Substitutions in a nanobody against a bacterial VOC domain protein

The starting design is a 122-residue nanobody that sits against a bacterial VOC domain-containing protein using all three CDRs.

Target sequence: MIFEHFALNVTDIGQVVDWYCKNLGLTIVSEQKAAPFMTFLADGTGRVVLELYSRDDAAKRNFEAEHPLTFHVAFVSADAQKDKERLVAQGATFFEEVHKPDGSHLIMLRDPWGMPLQLCQRTEKF

Starting nanobody: QVQLVESGGGLVQAGGSLRLSCAASGRTFGIRRIGWFRQAPGKERDIVAAISAEGDITYYADSVKGRFTISRDNAKNTVYLQMNSLKPEDTAVYYCNAILRDSERRKLSYSWGQGTQVTVSS

The predicted pose of the binder on its target:
């Protein structure tokens, strides 16, 4: 089995797609120009990782009401502090950070819509 | 709705200093961050610096880091950009911008000031 994607039902999908592409370096692989605007985003390796759509027949999750340990998405970061500053300047919010004994630096943010977003600067990559 | 008013622009010689002010008024709750952007003729509007709503997280573009300092005065609802060691390439119209989160509609909105001209002569 190879991981294919996870999906989010979002409000304001145009802004969400733009923010993710601009700030996380994701790229559009496939998109619909009409409702529900189904959009597939690839990460920096070119693999699809995320599906976005805007549907009224399914709940739009209120991530701000949930602790980030309930659900979050994590990205590799070469400099977690620099990425934190840059992403907060673009509307993300800071939640918590951890400096591990092995030298790894993990920063939990929320994206502008509340989805928990972790930056992982690991001493040894997974 | 939020209104942003910039002031403090002008003409200065290279190596000089200016302090820009961004006064926020109206419905200022929900502001996530206030930032300074600049636009030179024929160029895109680029972020220069930003400060979080709580004032504890700042960002600087590489081109201004070490020369510019962003700060805020909560009592006055005002954000400042201290610009030192100014260079001719800092010449631009400087804009204040706020990102606001509307939790009821789960939307972002952006508010811009009118801009203030900064001209650095060689």

Numbering is sequential along each chain, with no antibody scheme. The binder's CDR2 lays Ala50, Ile57 and Tyr59 against the target helix that carries Lys84 through Gln90. In CDR1, Arg32 and Arg33 hydrogen bond to the target backbone around the end of that helix. CDR3 covers the target loops holding Thr11, Asp12, Pro112 and Trp113, and the binder's Arg32 and Arg101 both form salt bridges with target Glu64. All structures and outcomes here are computed, and none has been confirmed by experiment.

Step 1 is R101L/R105P/R106L/Y110E, all in CDR3. Arg101 pairs with target Glu64 and hydrogen bonds to the Pro112 backbone, while Arg106 bonds to the backbone of target Lys60 and Arg61 and rests on Asn62. Arg105 and Tyr110 only graze the target. Once these substitutions are introduced, the predicted interaction weakens sharply, and no reliable binding position emerges. Losing the arginines' polar contacts is a plausible cause, though the proline could also distort the loop.

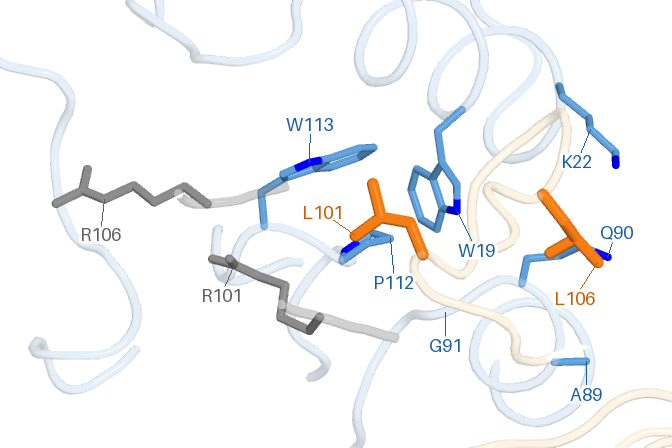
R101L and R106L overlaid on the earlier pose near target Gln90, Pro112 and Trp113, with old side chains gray, new ones orange and target residues blue. The close-ups each come from a single predicted structure, whose polar contacts are dashed; the description keeps to bonds found in a majority of the models.

Step 2 makes R33Y/Y59I in the starting design. Arg33 contacts target Ala89 and hydrogen bonds to its backbone, and Tyr59 lies across the target's Glu85, Arg86 and Ala89. Predicted affinity falls steeply. The binder cannot be placed with confidence, perhaps because two of its holds on the helix change at once.

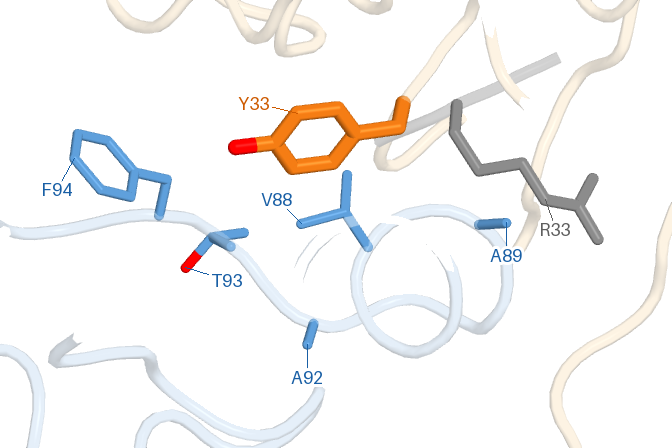
R33Y beside target Val88, Ala89 and Phe94.

Step 3 is Y59W/R101H/K107L/Y110E. It replaces Tyr59 on the target helix, Arg101 at target Glu64, Lys107 against target Thr11 and Asp12, and Tyr110, which brushes target Gln15. The complex is expected to form far less readily. With no dependable structure to inspect, the cause stays open, although the missing Arg101 salt bridge is one candidate.

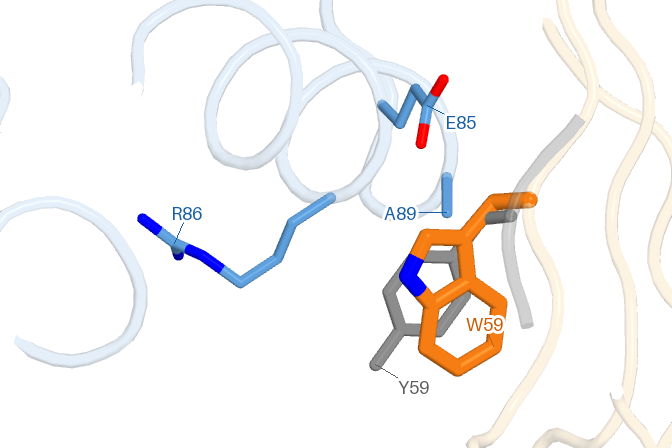
Y59W beside target Glu85, Arg86 and Ala89.

Step 4 is R33T/K107R, changing the CDR1 arginine on target Ala89 and the CDR3 lysine against target Thr11 and Asp12. Introducing the pair raises predicted binding, and this design becomes the incumbent, the best so far and the base for further substitutions. Thr33 still touches target Ala89 but hydrogen bonds to the Val88 backbone. Arg107 forms a salt bridge with target Asp12, and the backbone of binder Leu108 gains a hydrogen bond to target Gln15. A short hydroxyl side chain probably suits the helix end, and arginine's broad guanidinium group may meet the carboxylate more easily than lysine does. Either substitution could account for the gain.

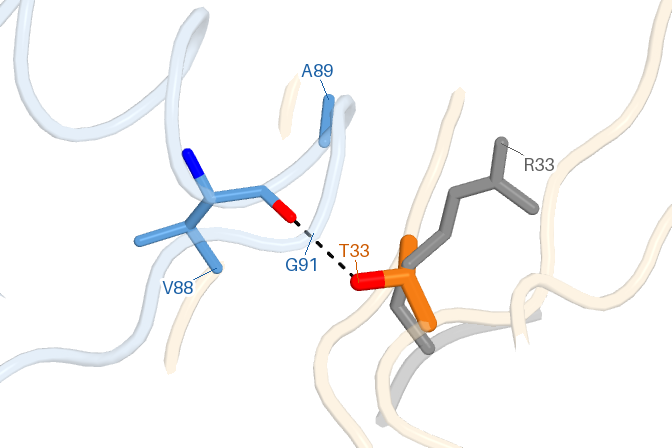
R33T beside target Val88, Ala89 and Gly91.

Step 5 is Y59N alone, replacing the ring that covers target Glu85, Arg86 and Ala89. With it, the modelled complex is much less stable than the incumbent's. Asn59 still reaches the target's Glu85 and Ala89 but loses Arg86. This suggests that the helix face needs a broad side chain, able to cover the alanine and the aliphatic stems of its charged neighbours.

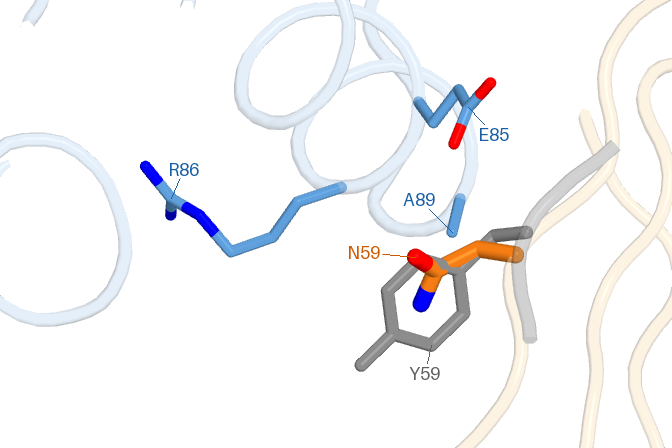
Y59N against target Glu85, Arg86 and Ala89.

Step 6 is T33W/A50W/R101V/L108N. Thr33 and Ala50 both sit on target Ala89, Arg101 pairs with target Glu64, and Leu108 rests on target Pro112 and Trp113. Once all four are in, the computed interaction weakens greatly, leaving no trustworthy pose. Two tryptophans may be too much bulk so close to the helix, but CDR3 also gives up a charge and a hydrophobic side chain.

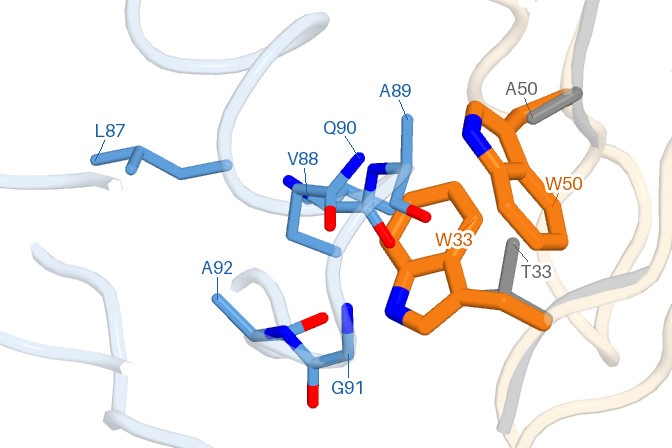
T33W and A50W overlaid on the earlier pose, with target Leu87 through Ala92.

Step 7 is I57L/Y59L. Ile57 nestles among the target's Lys84, Glu85, Val88 and Phe94, next to the patch under binder Tyr59. Relative to the incumbent, predicted affinity drops heavily, and the binder's placement becomes uncertain. Both replacements are hydrophobic, so shape appears to matter here as well as greasiness.

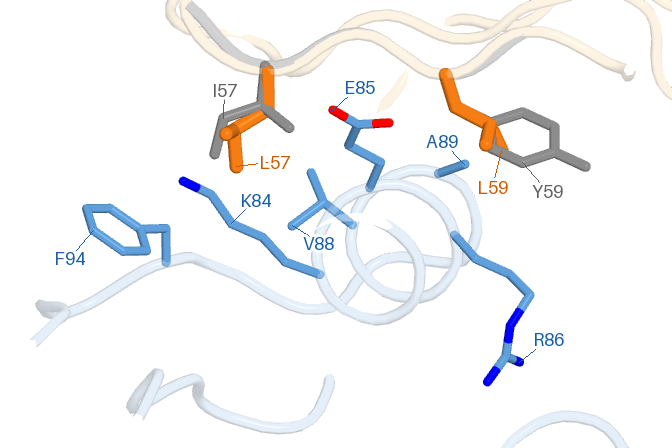
I57L and Y59L overlaid on the earlier pose near target Glu85, Arg86, Val88 and Phe94.

Step 8 is L108V. Leu108 leans on target Pro112 and Trp113, and its backbone bonds to target Gln15. The complex is predicted to form about as readily, so the incumbent stays. Val108 covers the same pair, with its backbone bond now going to target Asp12. Elsewhere, binder Arg101 and Arg106 gain contacts while Arg32 loses its bond to target Gly91. The patch seems to accept a smaller aliphatic side chain.

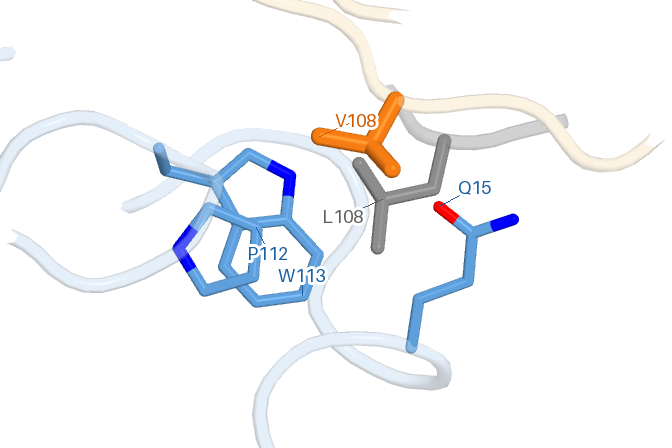
L108V beside target Gln15, Pro112 and Trp113.

Step 9 is T33L/Y59R/R105T/R106Y. Thr33 bonds to the target's Val88 backbone, Tyr59 covers the helix, Arg105 skims target Thr11, and Arg106 hydrogen bonds to target Lys60 and Trp113. Introducing this set lowers predicted binding severely, and no convincing arrangement is found. Given step 5, losing Tyr59 may be enough to explain it, though the other substitutions could contribute.

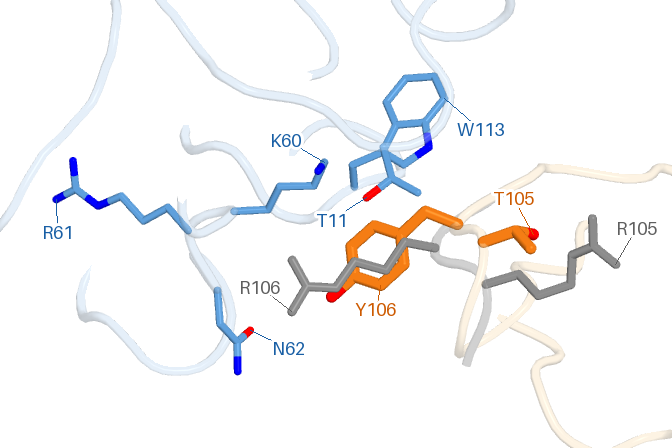
R106Y and R105T near target Thr11, Lys60, Asn62 and Trp113.

Step 10 is R106Q. The arginine's side chain bonds to the backbone of target Lys60, and its own backbone bonds to target Trp113. With glutamine there, the modelled complex is about as stable as before, and the substitution is not kept. Gln106 retains the backbone bond and turns its side chain to hydrogen bond with target Thr11. The positive charge here looks dispensable.

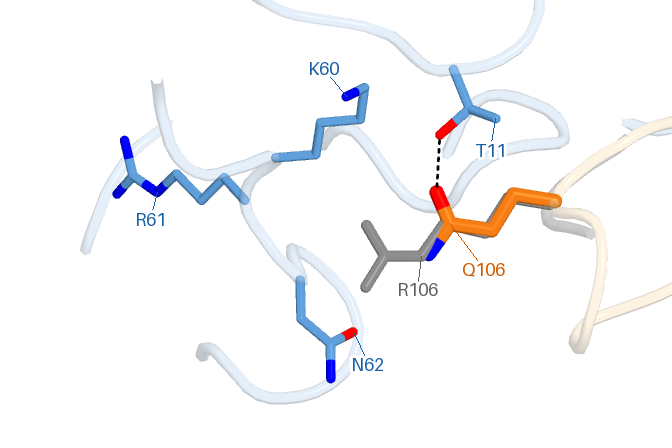
R106Q near target Thr11, Lys60, Arg61 and Asn62.

Step 11 is R32L. Arg32 forms a salt bridge with target Glu64, bonds to the backbone of target Gly91 and Pro112, and touches Thr93. Once leucine is introduced, the predicted interaction strengthens, giving a new incumbent. Leu32 packs against target Gly91 and Pro112. Binder Arg106 picks up packing against target Lys60, as does Leu108 against target Gln15, while Ile99 slips off target Gly91. A likely explanation is that this glycine and proline surface suits a nonpolar side chain, whereas arginine's bonds must repay the cost of stripping water from its charge.

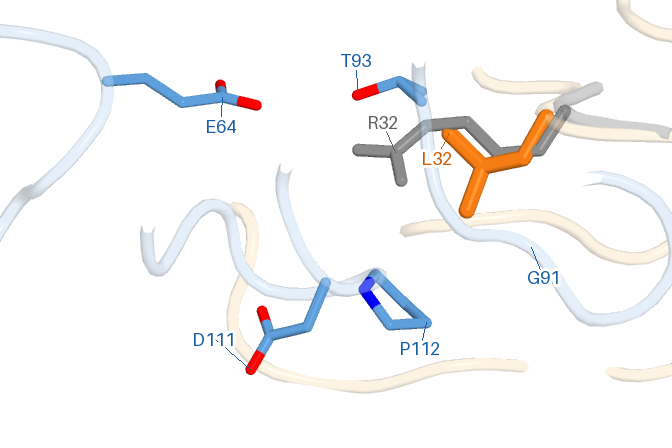
R32L beside target Glu64, Gly91, Thr93 and Pro112.

Step 12 is L32A/A50R, shortening the leucine on target Gly91 and Pro112 and enlarging the alanine on target Ala89. Computed affinity falls far below the incumbent's. The nanobody docks differently, with Ala32 at target Gln15 and Arg50 touching target Pro112 and bonding to its backbone. Arginine may not fit where the alanine met the helix, and the lost leucine packing could add to the damage.

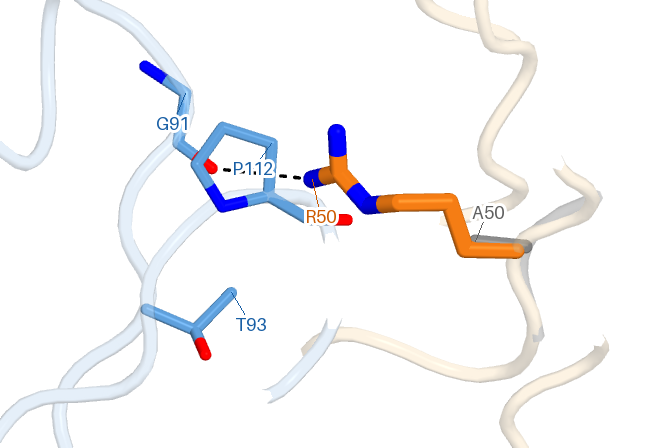
A50R with the two binders overlaid, near target Gly91, Thr93 and Pro112.

Step 13 is S52A/E54K/I57T/R105T. Ser52 only brushes target Val88, Glu54 has no consistent contact, and Ile57 sits among target Lys84, Glu85, Val88 and Phe94. In the incumbent, Arg105 forms a salt bridge with target Glu64. The complex is predicted to form more readily, and all four substitutions are carried forward. Thr57 keeps the helix contacts, binder Asp56 takes over target Phe94, and Ile99 returns to target Gly91. Arg106 leaves the target's Thr11 and Lys60 to pair with Glu64. Ala52, Lys54 and Thr105 hardly touch the target, so the gain may come from neighbours resettling, and it cannot be assigned to any one substitution.

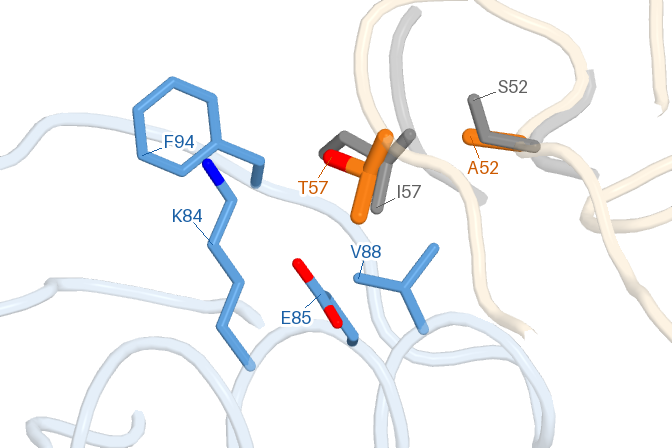
I57T and S52A near target Lys84, Glu85, Val88 and Phe94.

Step 14 is T57V/R106G. Thr57 lies against target Lys84, Glu85 and Val88. Arg106 pairs with target Glu64 and bonds to Trp113 through both side chain and backbone. Introducing the two leaves predicted binding essentially intact, and the incumbent stands. Val57 adds contact with target Phe94, Gly106 keeps the backbone bond, and binder Ile99 loses target Gly91. As in step 10, the Arg106 side chain seems optional, although the valine could be offsetting a loss.

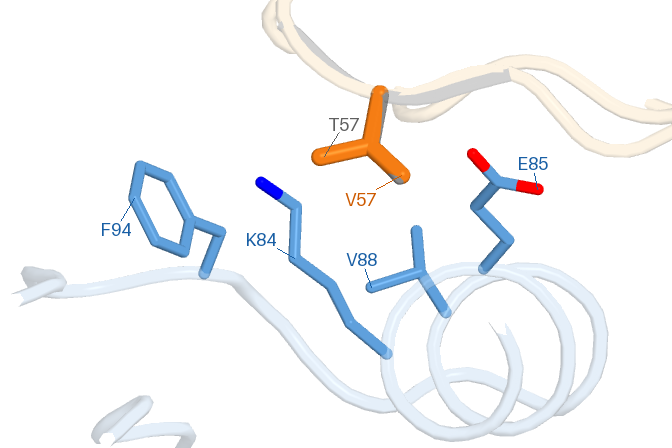
T57V beside target Lys84, Glu85, Val88 and Phe94.

Step 15 is K54M/T57W/I99Q/R107N. Lys54 grazes target Phe94, Thr57 sits on the helix, Ile99 covers target Gln90 and Gly91, and Arg107 pairs with target Asp12 while touching Gln15. With these substitutions, the complex is expected to be far less stable, and its geometry is unresolved. Crowding by tryptophan, a polar replacement for Ile99 and the lost salt bridge are all possible causes.

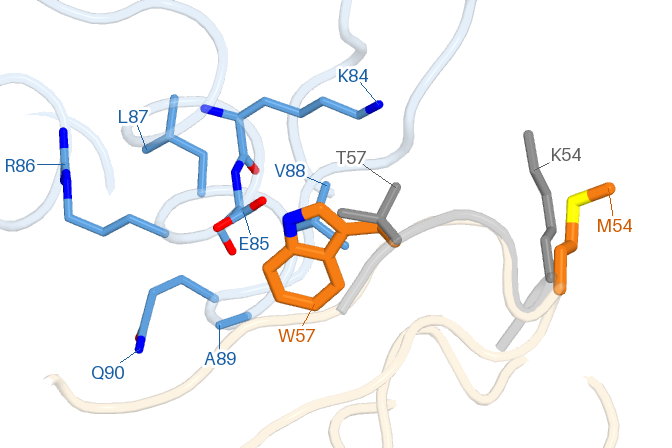
T57W and K54M overlaid on the earlier pose, with target Lys84 through Gln90.

Step 16 is L32R/L108M. Leu32 contacts target Gly91 and Pro112, and Leu108 contacts target Gln15, Pro112 and Trp113. Once both are replaced, the predicted interaction weakens. Arg32 regains its salt bridge with target Glu64 but lacks the leucine's packing, and binder Arg106 loses its own bridge to that glutamate. Met108 keeps the backbone bond to target Gln15 but no longer packs against it. The result fits the preference for leucine seen in step 11, though methionine may share the blame.

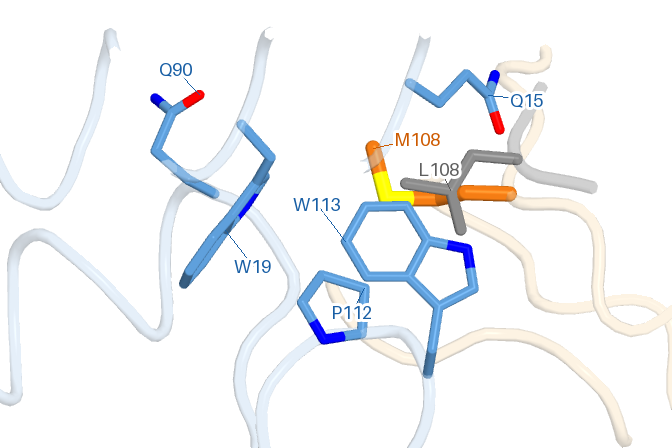
L108M near target Gln15, Pro112 and Trp113.

The best design overall comes from step 13. It carries R32L/R33T/S52A/E54K/I57T/R105T/K107R and is predicted to bind far better than the start.

Final nanobody: QVQLVESGGGLVQAGGSLRLSCAASGRTFGILTIGWFRQAPGKERDIVAAIAAKGDTTYYADSVKGRFTISRDNAKNTVYLQMNSLKPEDTAVYYCNAILRDSETRRLSYSWGQGTQVTVSS

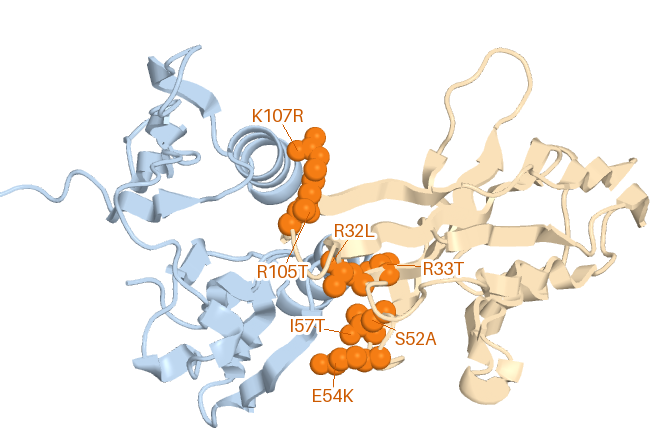
The whole final complex, with the target pale blue, the binder pale orange and side chains that differ from the start as orange spheres.

Against this target, the predictions favor close packing on the helix from Lys84 to Gln90. On the binder, that means tyrosine at 59, a compact beta-branched residue at 57, alanine at 50 and isoleucine at 99, with threonine at 33 bonding to the helix backbone. The evidence is firmest for Tyr59, since the others change only in combination. Over the target's Gly91, Pro112 and Trp113 they favor aliphatic side chains, namely leucine at binder position 32 and leucine or valine at 108. The favored charges are Arg107 facing target Asp12 and Arg101 facing target Glu64, though neither is tested alone, while binder position 106 is tolerant and keeps its backbone bond with glutamine or glycine.

The predictions argue against replacing Tyr59 or restoring arginine at 32 for the sake of a salt bridge. More tentatively, they also disfavor removing Arg101 or pushing large side chains toward the helix from binder positions 33, 50 and 57.